Q: Which surface does this minibinder cover on its target, a bacterial DUF5615 domain-containing protein?

Target: MSFLADESCDFSVIHALRSVGYPVKAVAEIYPSLPDEMVLELAVAENRLLITEDKDFGEWVFAHQHAMMGVLLIRYPASMRASMVAAVIDLIEGHATELDSSFTVLEPGRARIRKKFKD

Starting binder: MIQIILSKLKYLRYLLKKSKSPKEKKALKKQAKELFKLFDKLFGEYLKYGGGDDDDYSDDEIYSMLAYLPQ

The two are predicted to dock like this:
């Protein structure tokens, strides 16, 4: 499983994922200032799970109608960075195959893993 | 039953994309939220890591879930 972290994603998440062996592309490292549309296109083209903390992400995706393979939306307050990082690692290691095709919201005390709707 | 709910959600997605009124958008988002709550109660899959029974969806969740609906 591979990941694409947008510029909103805290580097402590990226570092932790890399430390346990997951391939992570960080937009801030490779393509600084890449427009959000291009970030989403990159995640689709490379079949990566998008990790973002952007509170406006859902409205942006809806307005531009991009299809995603999977998204992990992190909703943690800044005061809880250590808990956030631990929760991300636990979620990914415990549920990797479920996350790959899902829209997931991770917040303190819960994760909502929602698979894509199928006809 | 699931197809009826999905049809209603697809229609709300269409109306929300066409709307130019913030008041109308707020009402449409509220309707979509209630339908997603019903869908999740009947057919939903999600994990909880602890105590918490708040099923209130944020706007970014609603928009994302609408974007992932089938055509």
């Amino acid at each position: 499983m591979s990941f694409l972290a947008d510029e909103s994603c805290d580097f402590s998440v990226i570092h932790a994922l890399r430390s346990v062996g997951y391939p992570v592309k960080a937009v801030a490292e490779i393509y600084p200032s890449l427009p959000d549309e291009m970030v989403l296109e990159l995640a689709v083209a490379e079949n990566r799970l998008l990790i973002t903390e952007d509170k406006d992400f859902g409205e942006w995706v809806f307005a531009h109608q991009h299809a995603m393979m999977g998204v992990l939306l992190i909703r943690y307050p800044a005061s809880m960075r250590a808990s956030m990082v631990a929760a991300v690692i636990d979620l990914i290691e415990g549920h990797a195959t479920e996350l790959d095709s899902s829209f997931t919201v991770l917040e303190p005390g819960r994760a909502r893993i929602r698979k894509k709707f199928k006809d | 039953m699931i197809q009826i709910i999905l049809s209603k959600l697809k229609y709300l997605r269409y109306l929300l994309k066409k709307s130019k009124s913030p008041k109308e958008k707020k009402a449409l988002k509220k309707q979509a939220k209630e339908l997603f709550k019903l869908f999740d109660k009947l057919f939903g899959e999600y994990l909880k890591y602890g105590g918490g029974d708040d099923d209130d969806y944020s706007d970014d969740e609603i928009y994302s879930m609408l974007a992932y609906l089938p055509q």

A: It covers the target's helix around Phe62, the strand bearing Arg112 and Arg114, and the tail around Phe117. All structures and binding outcomes here are computed, not measured. Each design modifies the best so far, the baseline.

Q: Binder Leu16 rests on target Phe62, while binder Phe36 has no steady partner. If I skip L16F with F36Y, do I miss a better predicted binder?

A: No, predicted binding declines. The model cannot place this binder reliably, so contacts don't explain why.

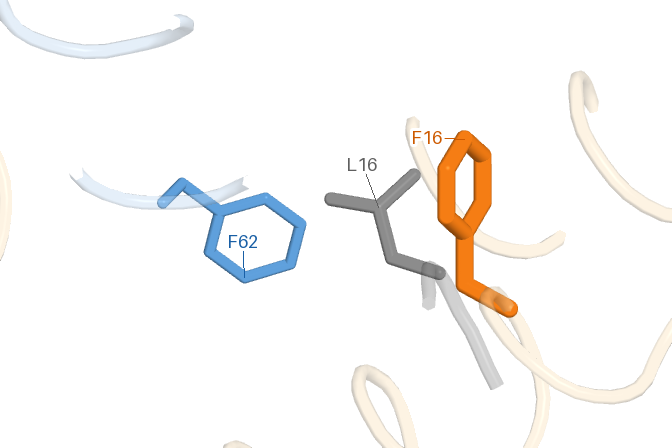
L16F beside target Phe62, overlaid on the earlier pose, with the old side chain gray, the new orange and target residues blue. In every panel, a dashed line is a polar contact in that particular model; a bond that most other predictions lack is treated as absent in the text.

Q: Binder Asp40 forms a salt bridge with target Arg114, and binder Leu69 touches target Phe117. Can I order D40S with L69W without expecting weaker binding?

A: No, predicted binding drops, and the pose is uncertain. Losing the charge pair or crowding the target's tail could be responsible.

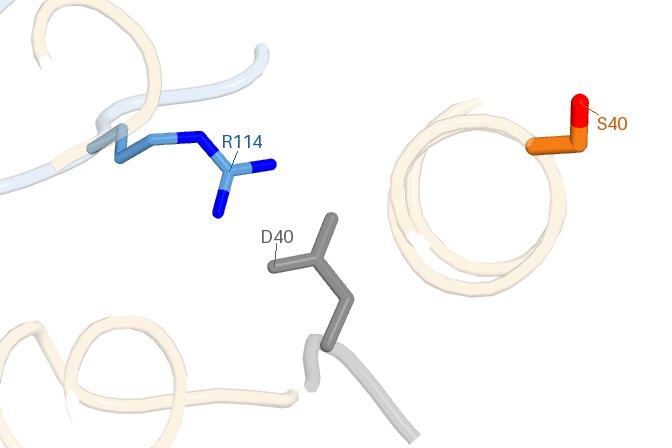
D40S near target Arg114, overlaid on the earlier pose.

Q: Binder Ile2 has no steady contact, and binder Tyr68 lies against target Met68, Phe103 and Lys116. Do I2R and Y68F push predicted affinity up or down?

A: Up, making this the baseline. Binder Arg2 hydrogen-bonds to target Lys118's backbone, binder Phe68 adds a backbone bond with target Phe117, and binder Lys10 pairs with target Asp119. Either mutation may help secure the tail.

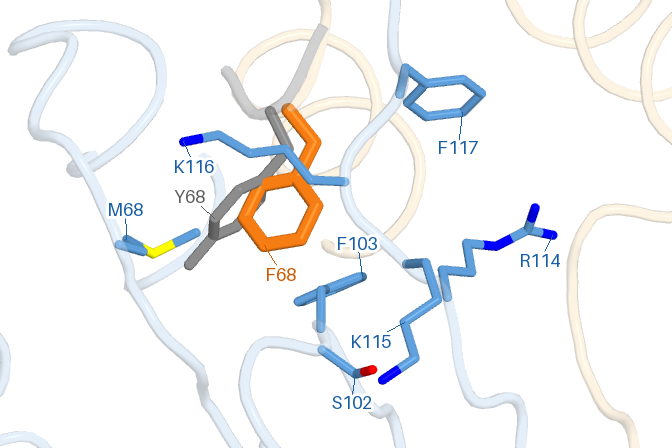
Y68F among target Met68, Phe103, Lys116 and Phe117.

Q: Binder Glu61 pairs with target Arg112, which binder Asp54 grazes, and binder Ala67 skims target Val61 and Phe62. Do D54L, E61Q and A67I count as a predicted gain?

A: No, a large loss, with no dependable pose. Neutralizing the binder's Glu61 is one plausible cause.

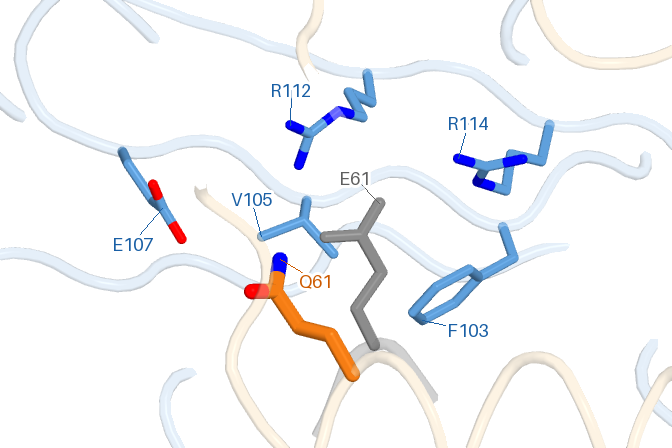
E61Q near target Val105 and Arg112, overlaid on the earlier pose.

Q: Binder Gln3 brushes the target's tail, and binder Pro70 lies along it from Phe117 to Asp119. Where does Q3R with P70S stand against the baseline?

A: Far behind in predicted binding. Its placement is unresolved, but proline's rigid, nonpolar ring may suit the tail better than serine.

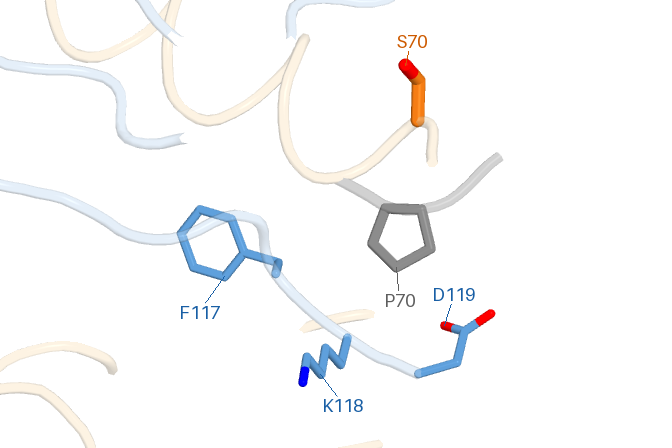
P70S beside target Phe117, Lys118 and Asp119, overlaid on the earlier pose.

Q: Binder Leu47 touches target Glu98, binder Gly51 bonds to target Gly109's backbone, binder Asp55 lacks a partner, and binder Tyr63 covers the target's Phe62 helix. Would skipping L47Y, G51N, D55R and Y63L forfeit a predicted improvement?

A: Yes, modelled binding improves, and all four join the baseline. On the binder's strand, Tyr47 adds packing against target Ile113 and Lys115. In its loop, Arg55 pairs with target Glu107, despite nearby target arginines. Binder Asn51 and Leu63 retain the old contacts, so the other two seem likelier contributors.

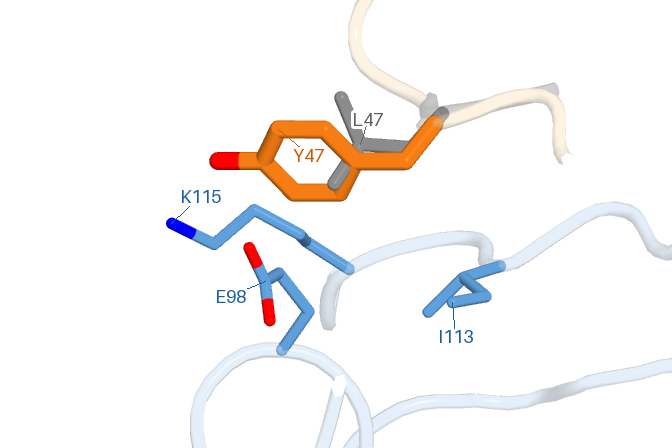
L47Y among target Glu98, Ile113 and Lys115.

Q: Binder Tyr49 sits against target Leu91, His95 and Ala111, and binder Arg55 has that new salt bridge. Can I make Y49E and R55D without losing predicted binding?

A: No, it likely drops. Binder Glu49 keeps only the backbone bond to target Ala111, and the salt bridge disappears. A carboxylate probably suits this partly nonpolar patch poorly.

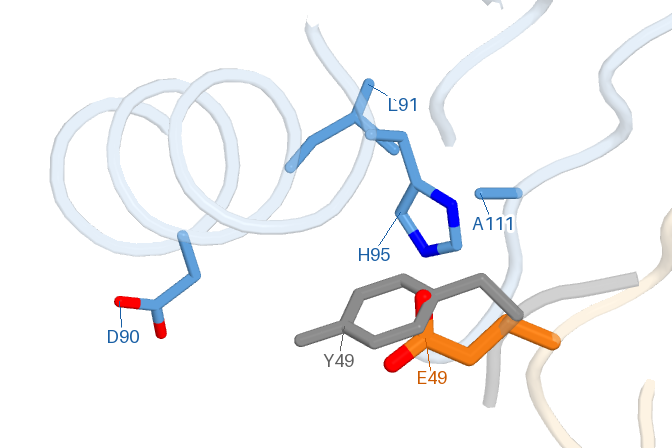
Y49E near target Leu91, His95 and Ala111.

Q: Binder Asp54 grazes target Arg110, and binder Pro70 meets target Phe117 and Asp119. Which way do D54H and P70V move predicted affinity?

A: Down. Binder His54 reaches target Glu107, Pro108 and Arg110, but binder Val70 misses target Asp119. The pose shifts and binder Arg2 loses its hydrogen bond, suggesting a looser hold on the tail.

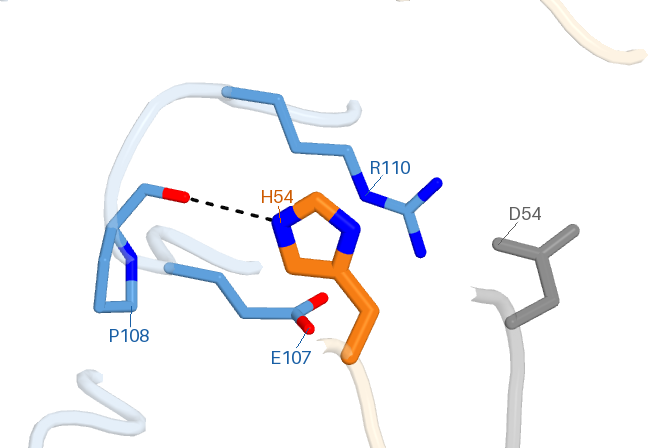
D54H near target Glu107, Pro108 and Arg110, with the old binder overlaid on the new pose.

Q: Binder Arg2 bonds to target Lys118's backbone, while binder Glu45 skims target Arg114 and Lys115. Is R2W with E45R a predicted gain?

A: No, a loss. Binder Trp2 lies against target Phe117 and Lys118 without that bond, and binder Arg45 makes only glancing contacts. The missing bond, or positive charge beside a basic stretch, may hurt.

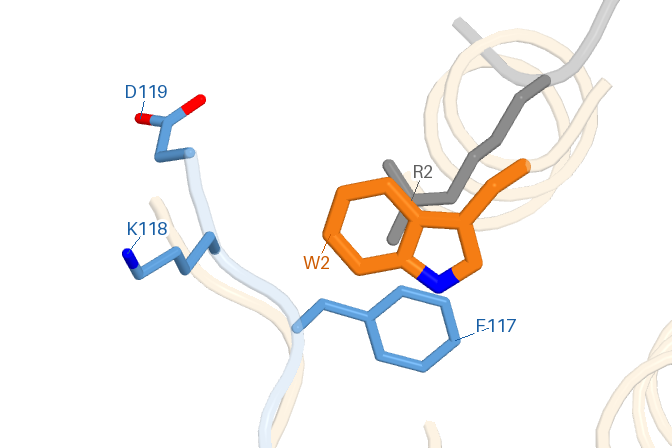
R2W beside target Phe117, Lys118 and Asp119.

Q: Binder Tyr49 covers target Leu91 and His95, and binder Ser58 has no steady contact. Where do Y49V and S58D leave us?

A: Ahead in predicted binding, and both carry forward. Binder Val49 preserves that packing and the backbone bond, while binder Asp58 forms a salt bridge with target Arg75. A small nonpolar residue apparently suffices, and the new charge pair may supply the gain.

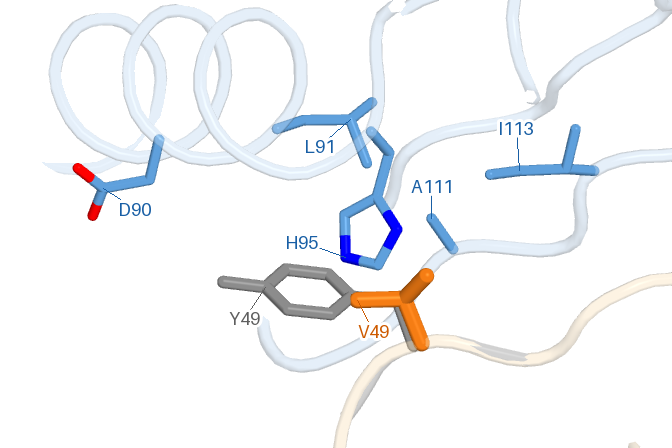
Y49V near target Leu91, His95 and Ala111.

Q: Binder Glu45 brushes target Arg114 and Lys115, binder Asp54 now lacks a partner, and binder Glu61 pairs with target Arg112. Would dropping E45L, D54L and E61M mean missing a better predicted binder?

A: No, computed binding falls sharply. Binder Leu54 meets target Arg110 and Arg112, and binder Met61 still touches target Val105, but the salt bridge is gone. Nonpolar packing seems a poor substitute for acids here.

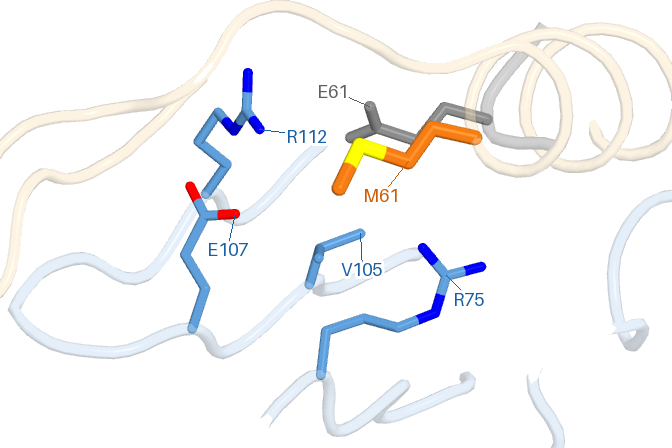
E61M among target Arg75, Val105 and Arg112.

Q: Binder Leu6 grazes the target's tail, and binder Tyr57 leans on target Arg112 and hydrogen-bonds to target Arg114. Can I order L6H with Y57F and expect binding to hold?

A: No, it is predicted to weaken. Binder His6 contacts target Phe117, and binder Phe57 keeps its packing but lacks the bonding hydroxyl. Binder Arg2 also loses its hydrogen bond, so either loss could matter.

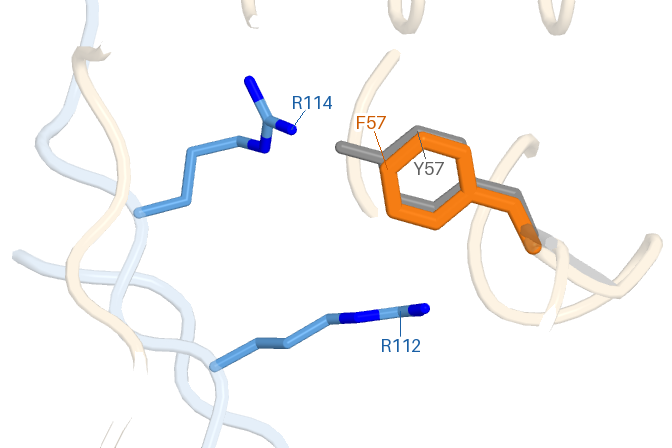
Y57F beside target Arg112 and Arg114.

Q: Binder Arg2 holds target Lys118's backbone, and binder Asp58 pairs with target Arg75. Do R2E and D58Y raise or lower predicted affinity?

A: They lower it greatly, leaving no trustworthy pose. Glutamate may repel target Asp119, and tyrosine cannot replace a salt bridge.

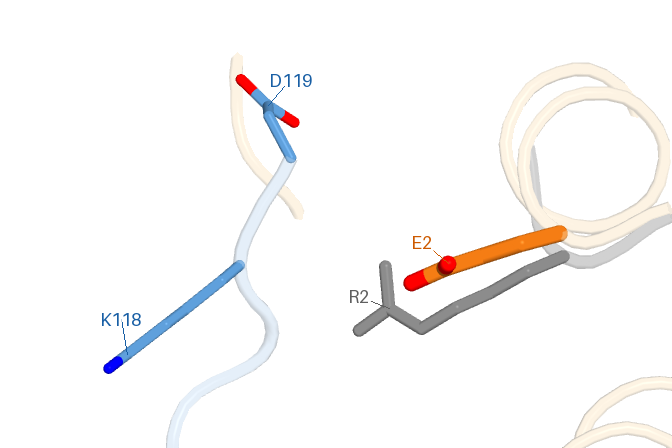
R2E near target Lys118 and Asp119, overlaid on the earlier pose.

Q: Binder Glu61 contacts target Val105 and Arg112, and binder Leu66 rests on target Phe62. Should E61D with L66K be considered a predicted gain?

A: No, a heavy loss, and the placement is uncertain. Aspartate keeps the charge but may lack the reach, while lysine may suit the aromatic patch poorly.

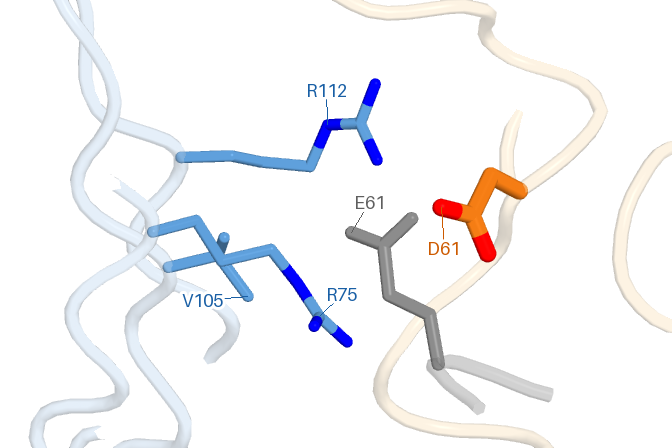
E61D near target Arg75, Val105 and Arg112, overlaid on the earlier pose.

Q: Binder Asp53's backbone bonds to target Arg110. Binder Asp60 engages target Arg75 and the backbone of target Phe57 and Gly58, and binder Ser64 touches target Phe103. How do D53G, D60Q and S64A compare with the baseline?

A: They are predicted to come out ahead and are kept. Binder Gln60 gives up the salt bridge but packs against target Asp56 and bonds to the backbone of target Gly58 and Glu59. Binder Ala64 adds contact with target Phe57, while binder Gly53 only skims target Arg110. A closer fit against the target's helix may outweigh the lost bonds.

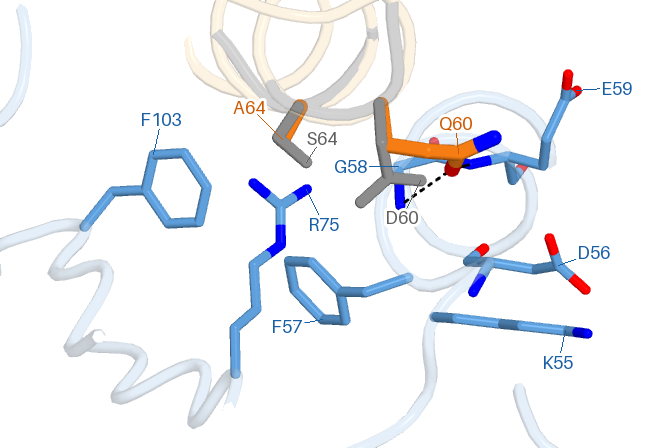
D60Q and S64A near target Asp56, Phe57, Gly58, Glu59 and Phe103.

Q: Binder Asp40 pairs with target Arg114, which binder Glu45 brushes. If I leave out D40Y with E45A, do I miss a predicted improvement?

A: No, modelled binding declines steeply. Binder Tyr40 lies against target Arg114 and Phe117, but the salt bridge and binder Tyr57's hydrogen bond both vanish. That arginine seems to need polar partners.

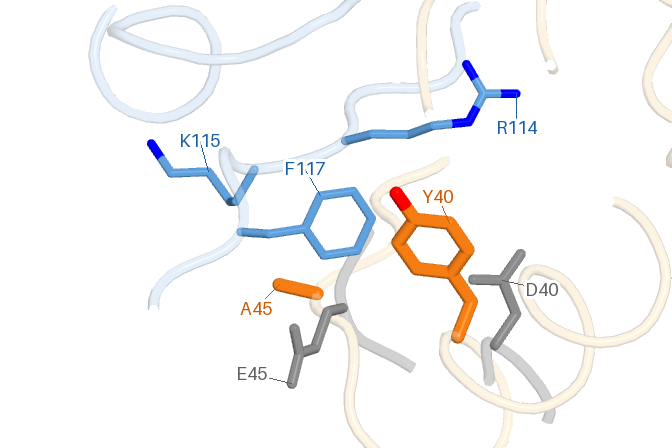
E45A and D40Y near target Arg114, Lys115 and Phe117.

Q: Which design is best overall?

A: The one carrying I2R, L47Y, Y49V, G51N, D53G, D55R, S58D, D60Q, Y63L, S64A and Y68F. It is predicted to bind far better than the start, with a confidently modelled interface.

Final binder: MRQIILSKLKYLRYLLKKSKSPKEKKALKKQAKELFKLFDKLFGEYYKVGNGGDRDYDDQEILAMLAFLPQ

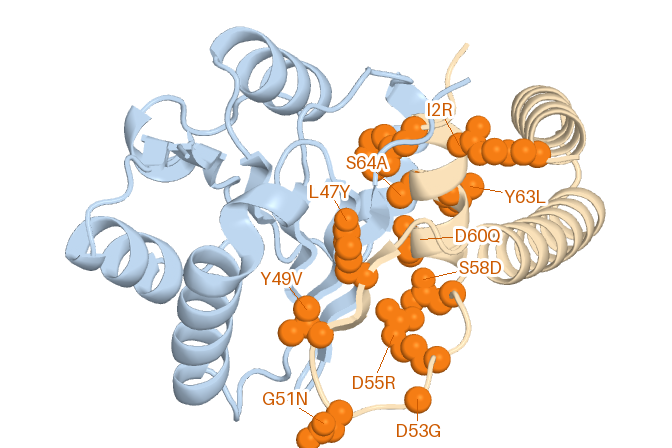
The final complex, with the target pale blue, the binder pale orange and side chains that differ from the start as orange spheres.

Q: What does this target want from a binder?

A: The mutations come in groups, so individual roles are inferred. The predictions favor acids at binder positions 40, 58 and 61, facing target Arg114, Arg75 and Arg112, preferably with glutamate's length at 61. Binder Tyr57 supplies a hydroxyl for target Arg114, and binder Arg55 a positive charge for target Glu107.

They also favor a binder strand paired with the target's, carrying tyrosine at 47 and a nonpolar residue at 49. The binder's last helix offers Gln60 to the target's backbone, then nonpolar Leu63, Ala64, Leu66 and Phe68 to the patch around target Phe57, Phe62 and Phe103. Binder Arg2 and Pro70 hold the target's tail.

The predictions argue against replacing those tail contacts, charging binder positions 49 or 66, or trading the salt bridges at 40, 58 and 61 for uncharged bulk.